Editing a minibinder against a carboxymuconolactone decarboxylase family protein

The target is a carboxymuconolactone decarboxylase family protein from Actinomycetes, and the sequence used here may be one domain of it.

Target sequence: MTWPDPVNRIPPAVITDEAGQALAKTPTLPDGSQRNIFTTLAWHPLLLKRFNAFTGTFMRFGTLSARDREVVVLRVAATTRCRYELGQHLPIAAAAGVSEPTVTALLRVGDDRSGLSEGDALLVDTTDAVLATGTVDDDLWSRLAQRFDEPQLIELLVLIGTYRMVADLLNVAGVQLEPDMKAEVSQWI

The site combines helices and loops, with nonpolar proline, alanine, isoleucine and methionine residues alongside charged and polar ones. The binder is a 66-residue miniprotein with three helices, and at the start it cannot be placed on the target with confidence.

Starting binder sequence: MKKLTKSEQLQALEVAFSPYAIKQFEKQAKEENPDADKEDIADMVYNYGMQLFFKLYYLYKKELNQ

Folding the sequences together gives this model.
């Protein structure tokens, strides 16, 4: 099934002093220019500031391994069919050790877990359950609690919700992928 | 002209967050921002590393696809 490719509905913000201050703390593209998610959020500079600080927690101060985090983020991107979220995270996932066969398996939305390790299948089952129903059953919870401690469990659950919220924003606002990421995403979907 | 294997390309991408690179970015951040606090310096170091990482990633992806 082809992922939606919506037209841009919310354009990049006009950069006021307040918006510029918030953008200065955001990660940039290789040439130093700003990323489209952040220039879009800059219409609401305080929200951008808090959003950047909040999501940076997962990337800089996370208790989950970078590999586990990226498995979850890629699965959220696949479930929401969010081109932008996939494009931003494919390079990060590769560096975190998520193999190309694992990416292929993560992008296969549904019940088929072939190509996933038992550990990755646990993350995918959890992500799918939370996105579909808002909870997990007791058996799935028991398996999660055997693998992860309380800080990791909190981070995992908040991560899923955060990247769902991010995907909804990106999809509805029609935030466009930057050219290098767009080219890479087209090879996967 | 030297072409890197896929494994060598992934290894080079990890360079952006090596202890050596972090130290160089920290030095740069402090030199450019002598009054910045520890948290601001840490943010700048992370952003420098991510910028370099994405730059190398897309350079190597272009090389691999050619």

All structures here are computer models, and all binding effects are predictions made by scoring them, not measurements. Each trial edits the best design so far and is compared with it.

Trial 1 combines Q9→L in helix 1, N33→F in a loop and Y46→F in helix 3, and is predicted to improve binding. The binder now takes a defined position, with its L9 against target A94, its F33 against target A24 and its F46 against target M59 and R60. Each edit removes a polar group, which plausibly makes these surfaces easier to bury, but none can be credited separately. All three are carried forward.

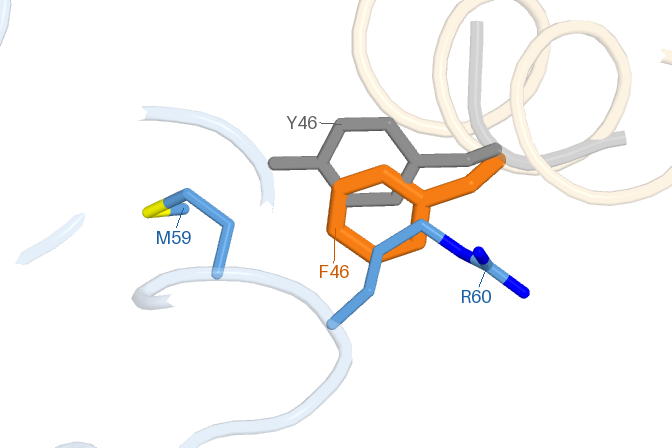
Binder edit Y46→F near target M59 and R60, with the old side chain in gray, the new one in orange and target residues in blue. Each close-up shows one of several predicted models, with close polar atoms joined by dashes; the text counts only contacts that most of the models share.

Trial 2 makes F54→V in helix 3 and scores below the best design so far. Binder F54 lies among target P30, P91, I92 and M181, joining nonpolar residues from distant parts of the sequence. With valine, no reliable placement is found. The shorter side chain probably cannot span this patch, and F54 stays.

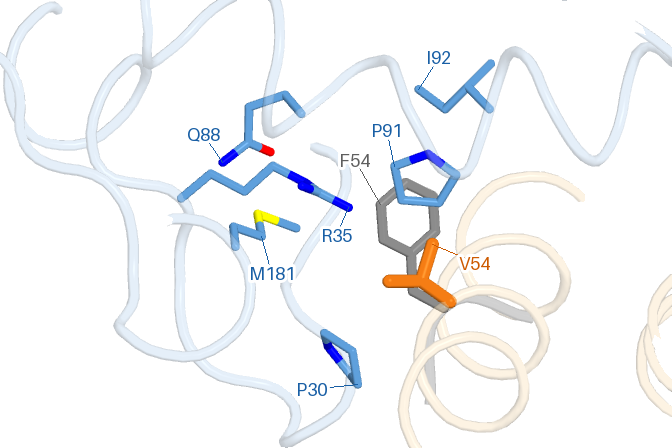
Binder edit F54→V beside target P30, P91, I92 and M181.

In trial 3, L13→V in helix 1 is favored by the calculation. Binder L13 rests against target A95, whereas valine only grazes it. A reduced contact does not explain the gain, although a shorter side chain might let neighboring parts of the binder settle more comfortably. V13 is kept.

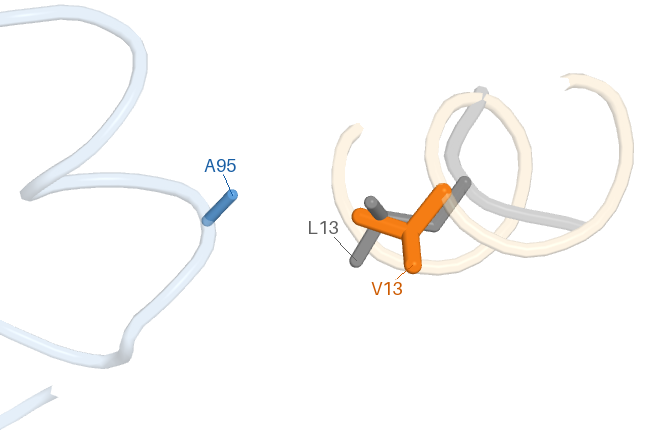
Binder edit L13→V next to target A95.

Trial 4 brings together L9→F in helix 1, F17→Y in a loop and Y58→S in helix 3, and predicted binding is far weaker. Beforehand, binder L9 meets target A94, binder F17 has no consistent partner, and binder Y58 lies against target P91, D180 and M181. Afterward, the binder's position is uncertain. Losing the broad tyrosine ring is a plausible cause, but crowding at position 9 or an effect on the loop could contribute. None of the edits is retained.

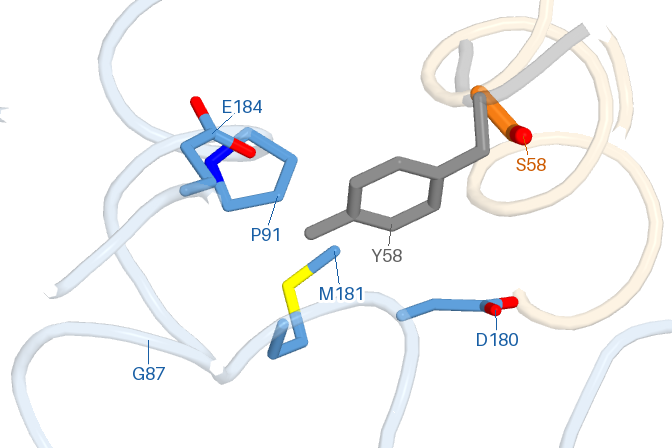
Binder edit Y58→S near target P91, D180, M181 and E184.

Trial 5 tests Y58→F alone, leaving predicted binding about the same. The ring still meets target D180 and M181 but loses target P91, while binder K3 gains a hydrogen bond to target Q187. Since phenylalanine is tyrosine without the hydroxyl, that group appears dispensable in this design. With no clear gain, Y58 remains.

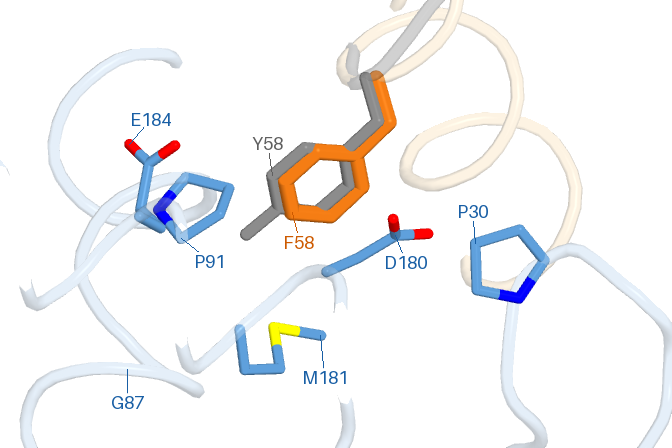
Binder edit Y58→F with target P30, P91, D180, M181 and E184.

Trial 6 pairs F46→P with Y58→F and is strongly disfavored by the calculation. The model no longer settles on an interface, where previously binder F46 covered target M59 and R60. Because Y58→F alone made little difference, suspicion falls on the proline. It removes an aromatic surface and lacks the backbone NH needed for helical hydrogen bonding, so it may also distort helix 3. The pair is discarded.

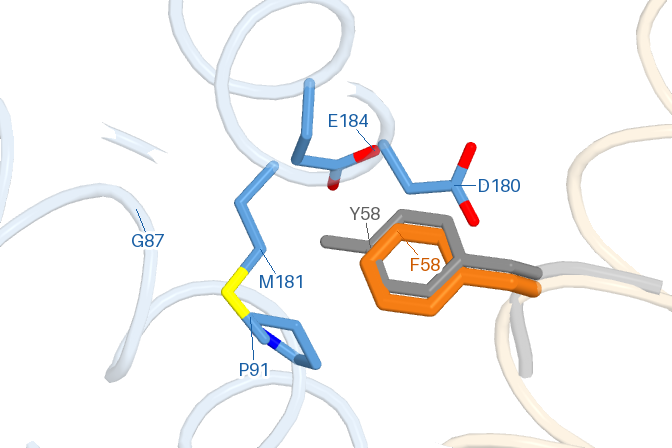
Binder edit Y58→F near target G87, P91, D180, M181 and E184.

In trial 7, F46→V and F54→Y together are predicted to impair binding severely. Both original phenylalanines lie against the target, and the variant has no dependable placement. Valine may reach target M59 and R60 poorly, while tyrosine may push a hydroxyl into the nonpolar patch around target P91 and I92. The trial cannot separate these effects, and both phenylalanines stay.

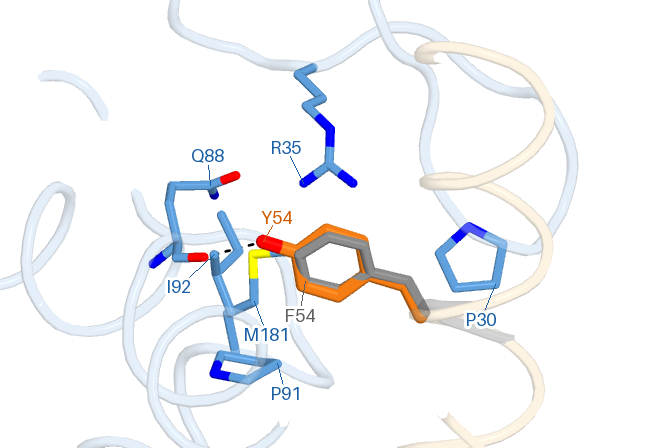
Binder edit F54→Y among target P30, R35, Q88, P91, I92 and M181.

Trial 8 combines M1→F at the binder's amino terminus with F54→W and Y58→F, and scores far below the best design so far. Binder M1 only brushes target Q187, whereas binder F54 and Y58 both lie against target P91 and M181. After the edits, the complex cannot be modeled with confidence. The bulk of tryptophan is a reasonable suspect, though this combination does not isolate it. All three edits are dropped.

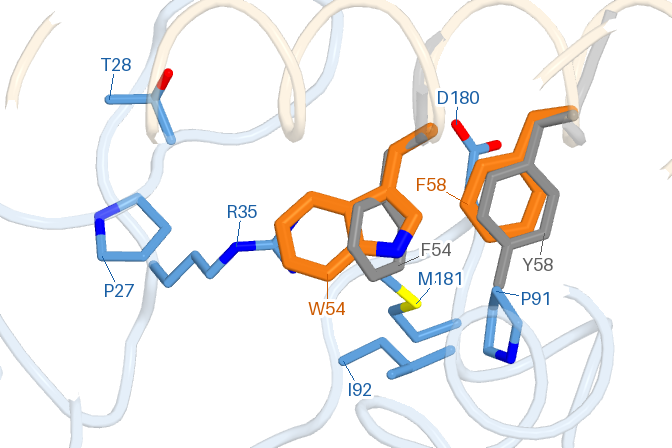
Binder edits F54→W and Y58→F near target R35, P91, I92, D180 and M181.

Trial 9 makes K61→L, toward the end of helix 3, and is predicted to strengthen binding. Binder K61 lies against target E184 and forms a salt bridge with it, while leucine makes only marginal contact there. The lost contact does not account for the improvement. An exposed salt bridge often contributes little because both charges are already well solvated, and leucine may help by stabilizing the helix. L61 is carried forward.

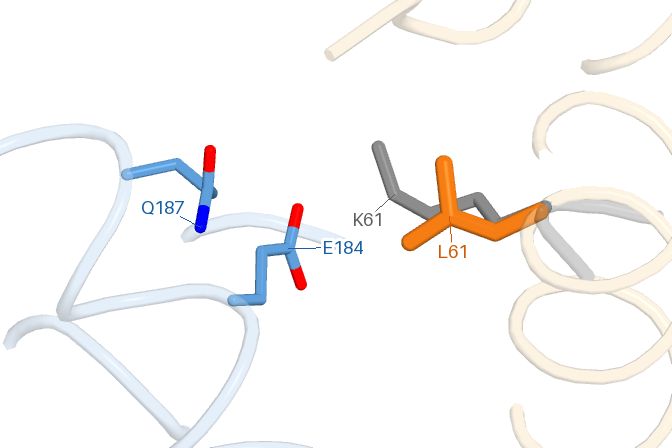
Binder edit K61→L beside target E184 and Q187.

With Y58→K in trial 10, predicted binding is much weaker. In the best design so far, binder Y58 contacts target P91, D180, M181 and E184, and now also forms a hydrogen bond with E184. Lysine might seem suited to the acidic neighbors, yet it leaves the binder without a credible position. Given the earlier tolerance of phenylalanine, the ring's flat surface probably matters more than a complementary charge. Y58 is retained.

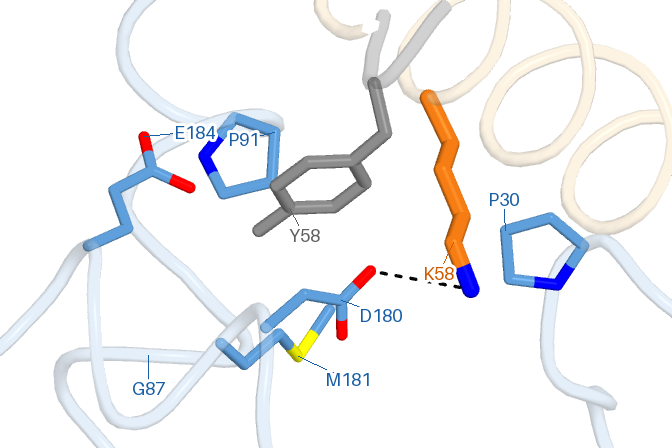
Binder edit Y58→K near target P91, D180, M181 and E184.

Trial 11 tests F54→W alone, and the edit is predicted to weaken binding greatly. The fit of binder F54 against target P30, P91, I92 and M181 gives way to an uncertain arrangement. Tryptophan is also aromatic and largely nonpolar, so its size or shape is the likely problem, which supports the suspicion from trial 8. Both a smaller and a larger side chain have now scored below phenylalanine, which stays.

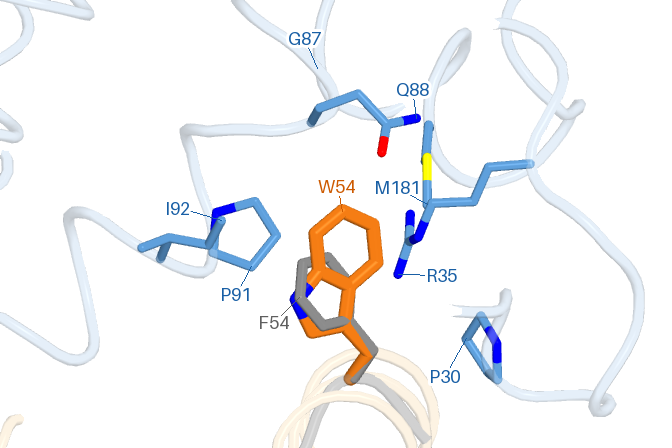
Binder edit F54→W among target P30, R35, Q88, P91, I92 and M181.

Trial 12 pairs Q28→R in helix 2 with L64→K in helix 3 and scores above the best design so far. Neither position touches the target consistently before or after, so direct contacts offer no explanation. Added positive charge could complement acidic target residues at a distance, and lysine may suit an exposed position better than leucine. Both edits are kept, with their separate contributions unknown.

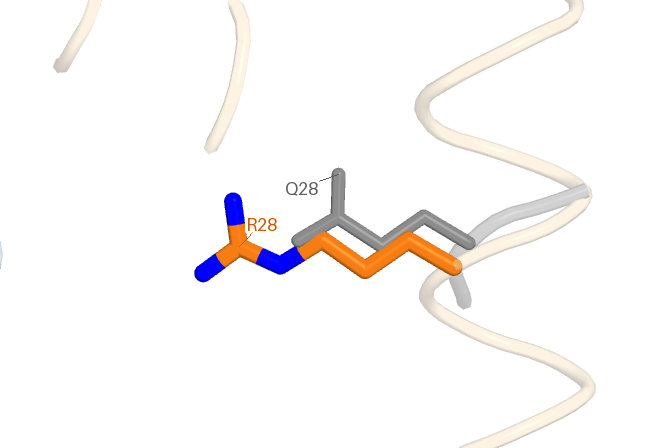
Binder edit Q28→R, with no target residue close enough to be drawn.

In trial 13, the helix 3 edits F53→Y, F54→V and Y58→K are heavily disfavored by the calculation. All three original rings contact target P91, and binder F53 also reaches target A95. The variant cannot be placed reliably. F54→V and Y58→K each weakened predicted binding on their own, so this result says little about tyrosine at position 53. The set is dropped.

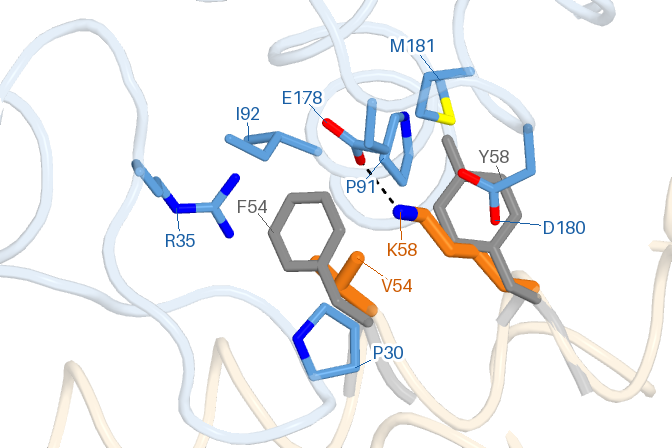
Binder edits Y58→K and F54→V near target P30, P91, I92, D180 and M181.

Trial 14 introduces K38→P and scores about level with the best design so far. Neither side chain makes a persistent contact with the target. Position 38 lies near the start of helix 3, where proline is generally easier to accommodate than farther along, as at position 46. The edit is not adopted.

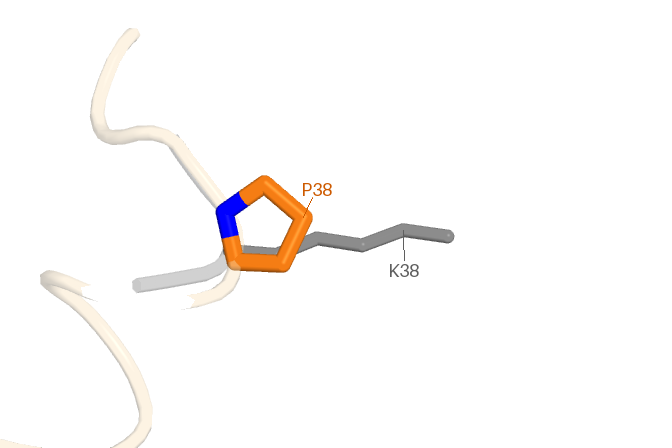
Binder edit K38→P, with no target residue near enough to show.

Trial 15 combines A21→N in helix 2 with F53→I in helix 3, and predicted binding is stronger. Binder position 21 has no regular target partner in either form, while I53 keeps the phenylalanine's contacts with target P91 and A95. The binder also shifts: its V13 now rests against target A94 and A95, and its D43 gains a salt bridge to target K25. Meanwhile, binder M1 leaves target Q187, and binder K3 leaves target E100 and W188. The smaller isoleucine may permit this reseating, but neither edit is tested alone. Both are carried forward.

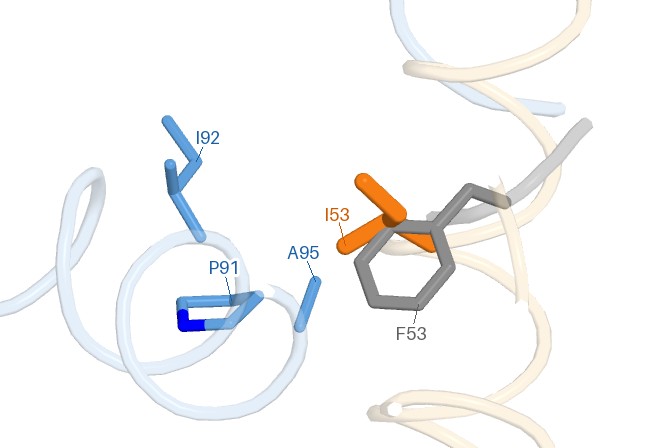
Binder edit F53→I beside target P91, I92 and A95.

Trial 16 makes Y48→F in helix 3, and predicted binding is essentially unchanged. Neither ring engages the target in a sustained way, so the hydroxyl probably has little role at the interface. Y48 stays.

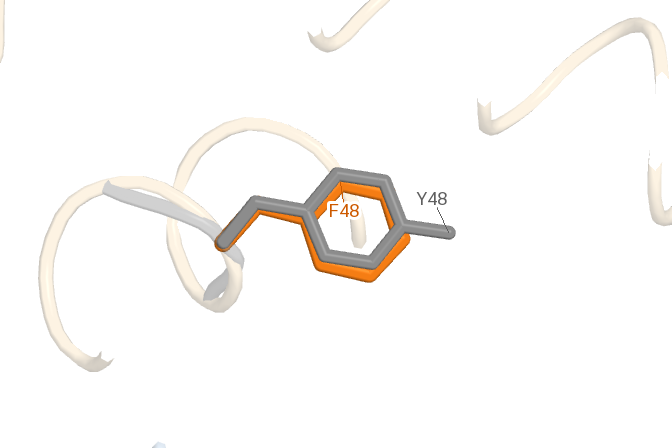
Binder edit Y48→F, with no target residue close enough to appear.

The best design overall comes from trial 15 and scores far above the start. It carries Q9→L, L13→V, A21→N, Q28→R, N33→F, Y46→F, F53→I, K61→L and L64→K. Its interface is predicted with confidence, although whether it really binds is unknown.

Final binder sequence: MKKLTKSELLQAVEVAFSPYNIKQFEKRAKEEFPDADKEDIADMVFNYGMQLIFKLYYLYLKEKNQ

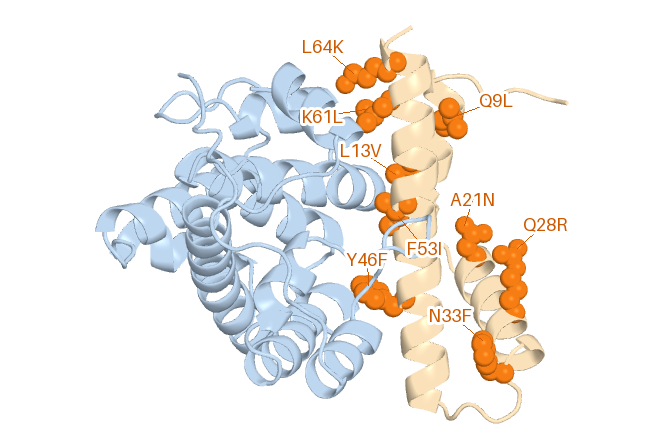
The final complex, with the target in pale blue, the binder in pale orange and side chains that differ from the start as orange spheres.

The predictions favor a binder that lays the nonpolar face of helix 3 across target P27, P30, P91 and I92. Binder position 54 shows the clearest preference, with phenylalanine favored over both valine and tryptophan. Position 58 appears to need a ring, either tyrosine or phenylalanine, against target M181. Binder F46 covers target P27, M59 and R60, though it was only ever edited in combination, and the untested binder M50 and Y57 extend this face. Near target A94 and A95, the favored design uses compact branched side chains, V13 and I53.

Polar contacts surround this core in the final model, although their individual worth is untested. Binder N47 and Q51 form hydrogen bonds with the target loop at T28 and L29. Binder D40 and D43 pair with target K25, and D43 also with target R60. At the other end, binder Y60 forms a hydrogen bond with target E100, and binder K64 forms salt bridges with target E100 and E184. The predictions favor keeping the rings at binder positions 46, 54 and 58 within this polar rim, while avoiding proline in the body of helix 3, a change of size at 54, and lysine or probably a small polar residue at 58.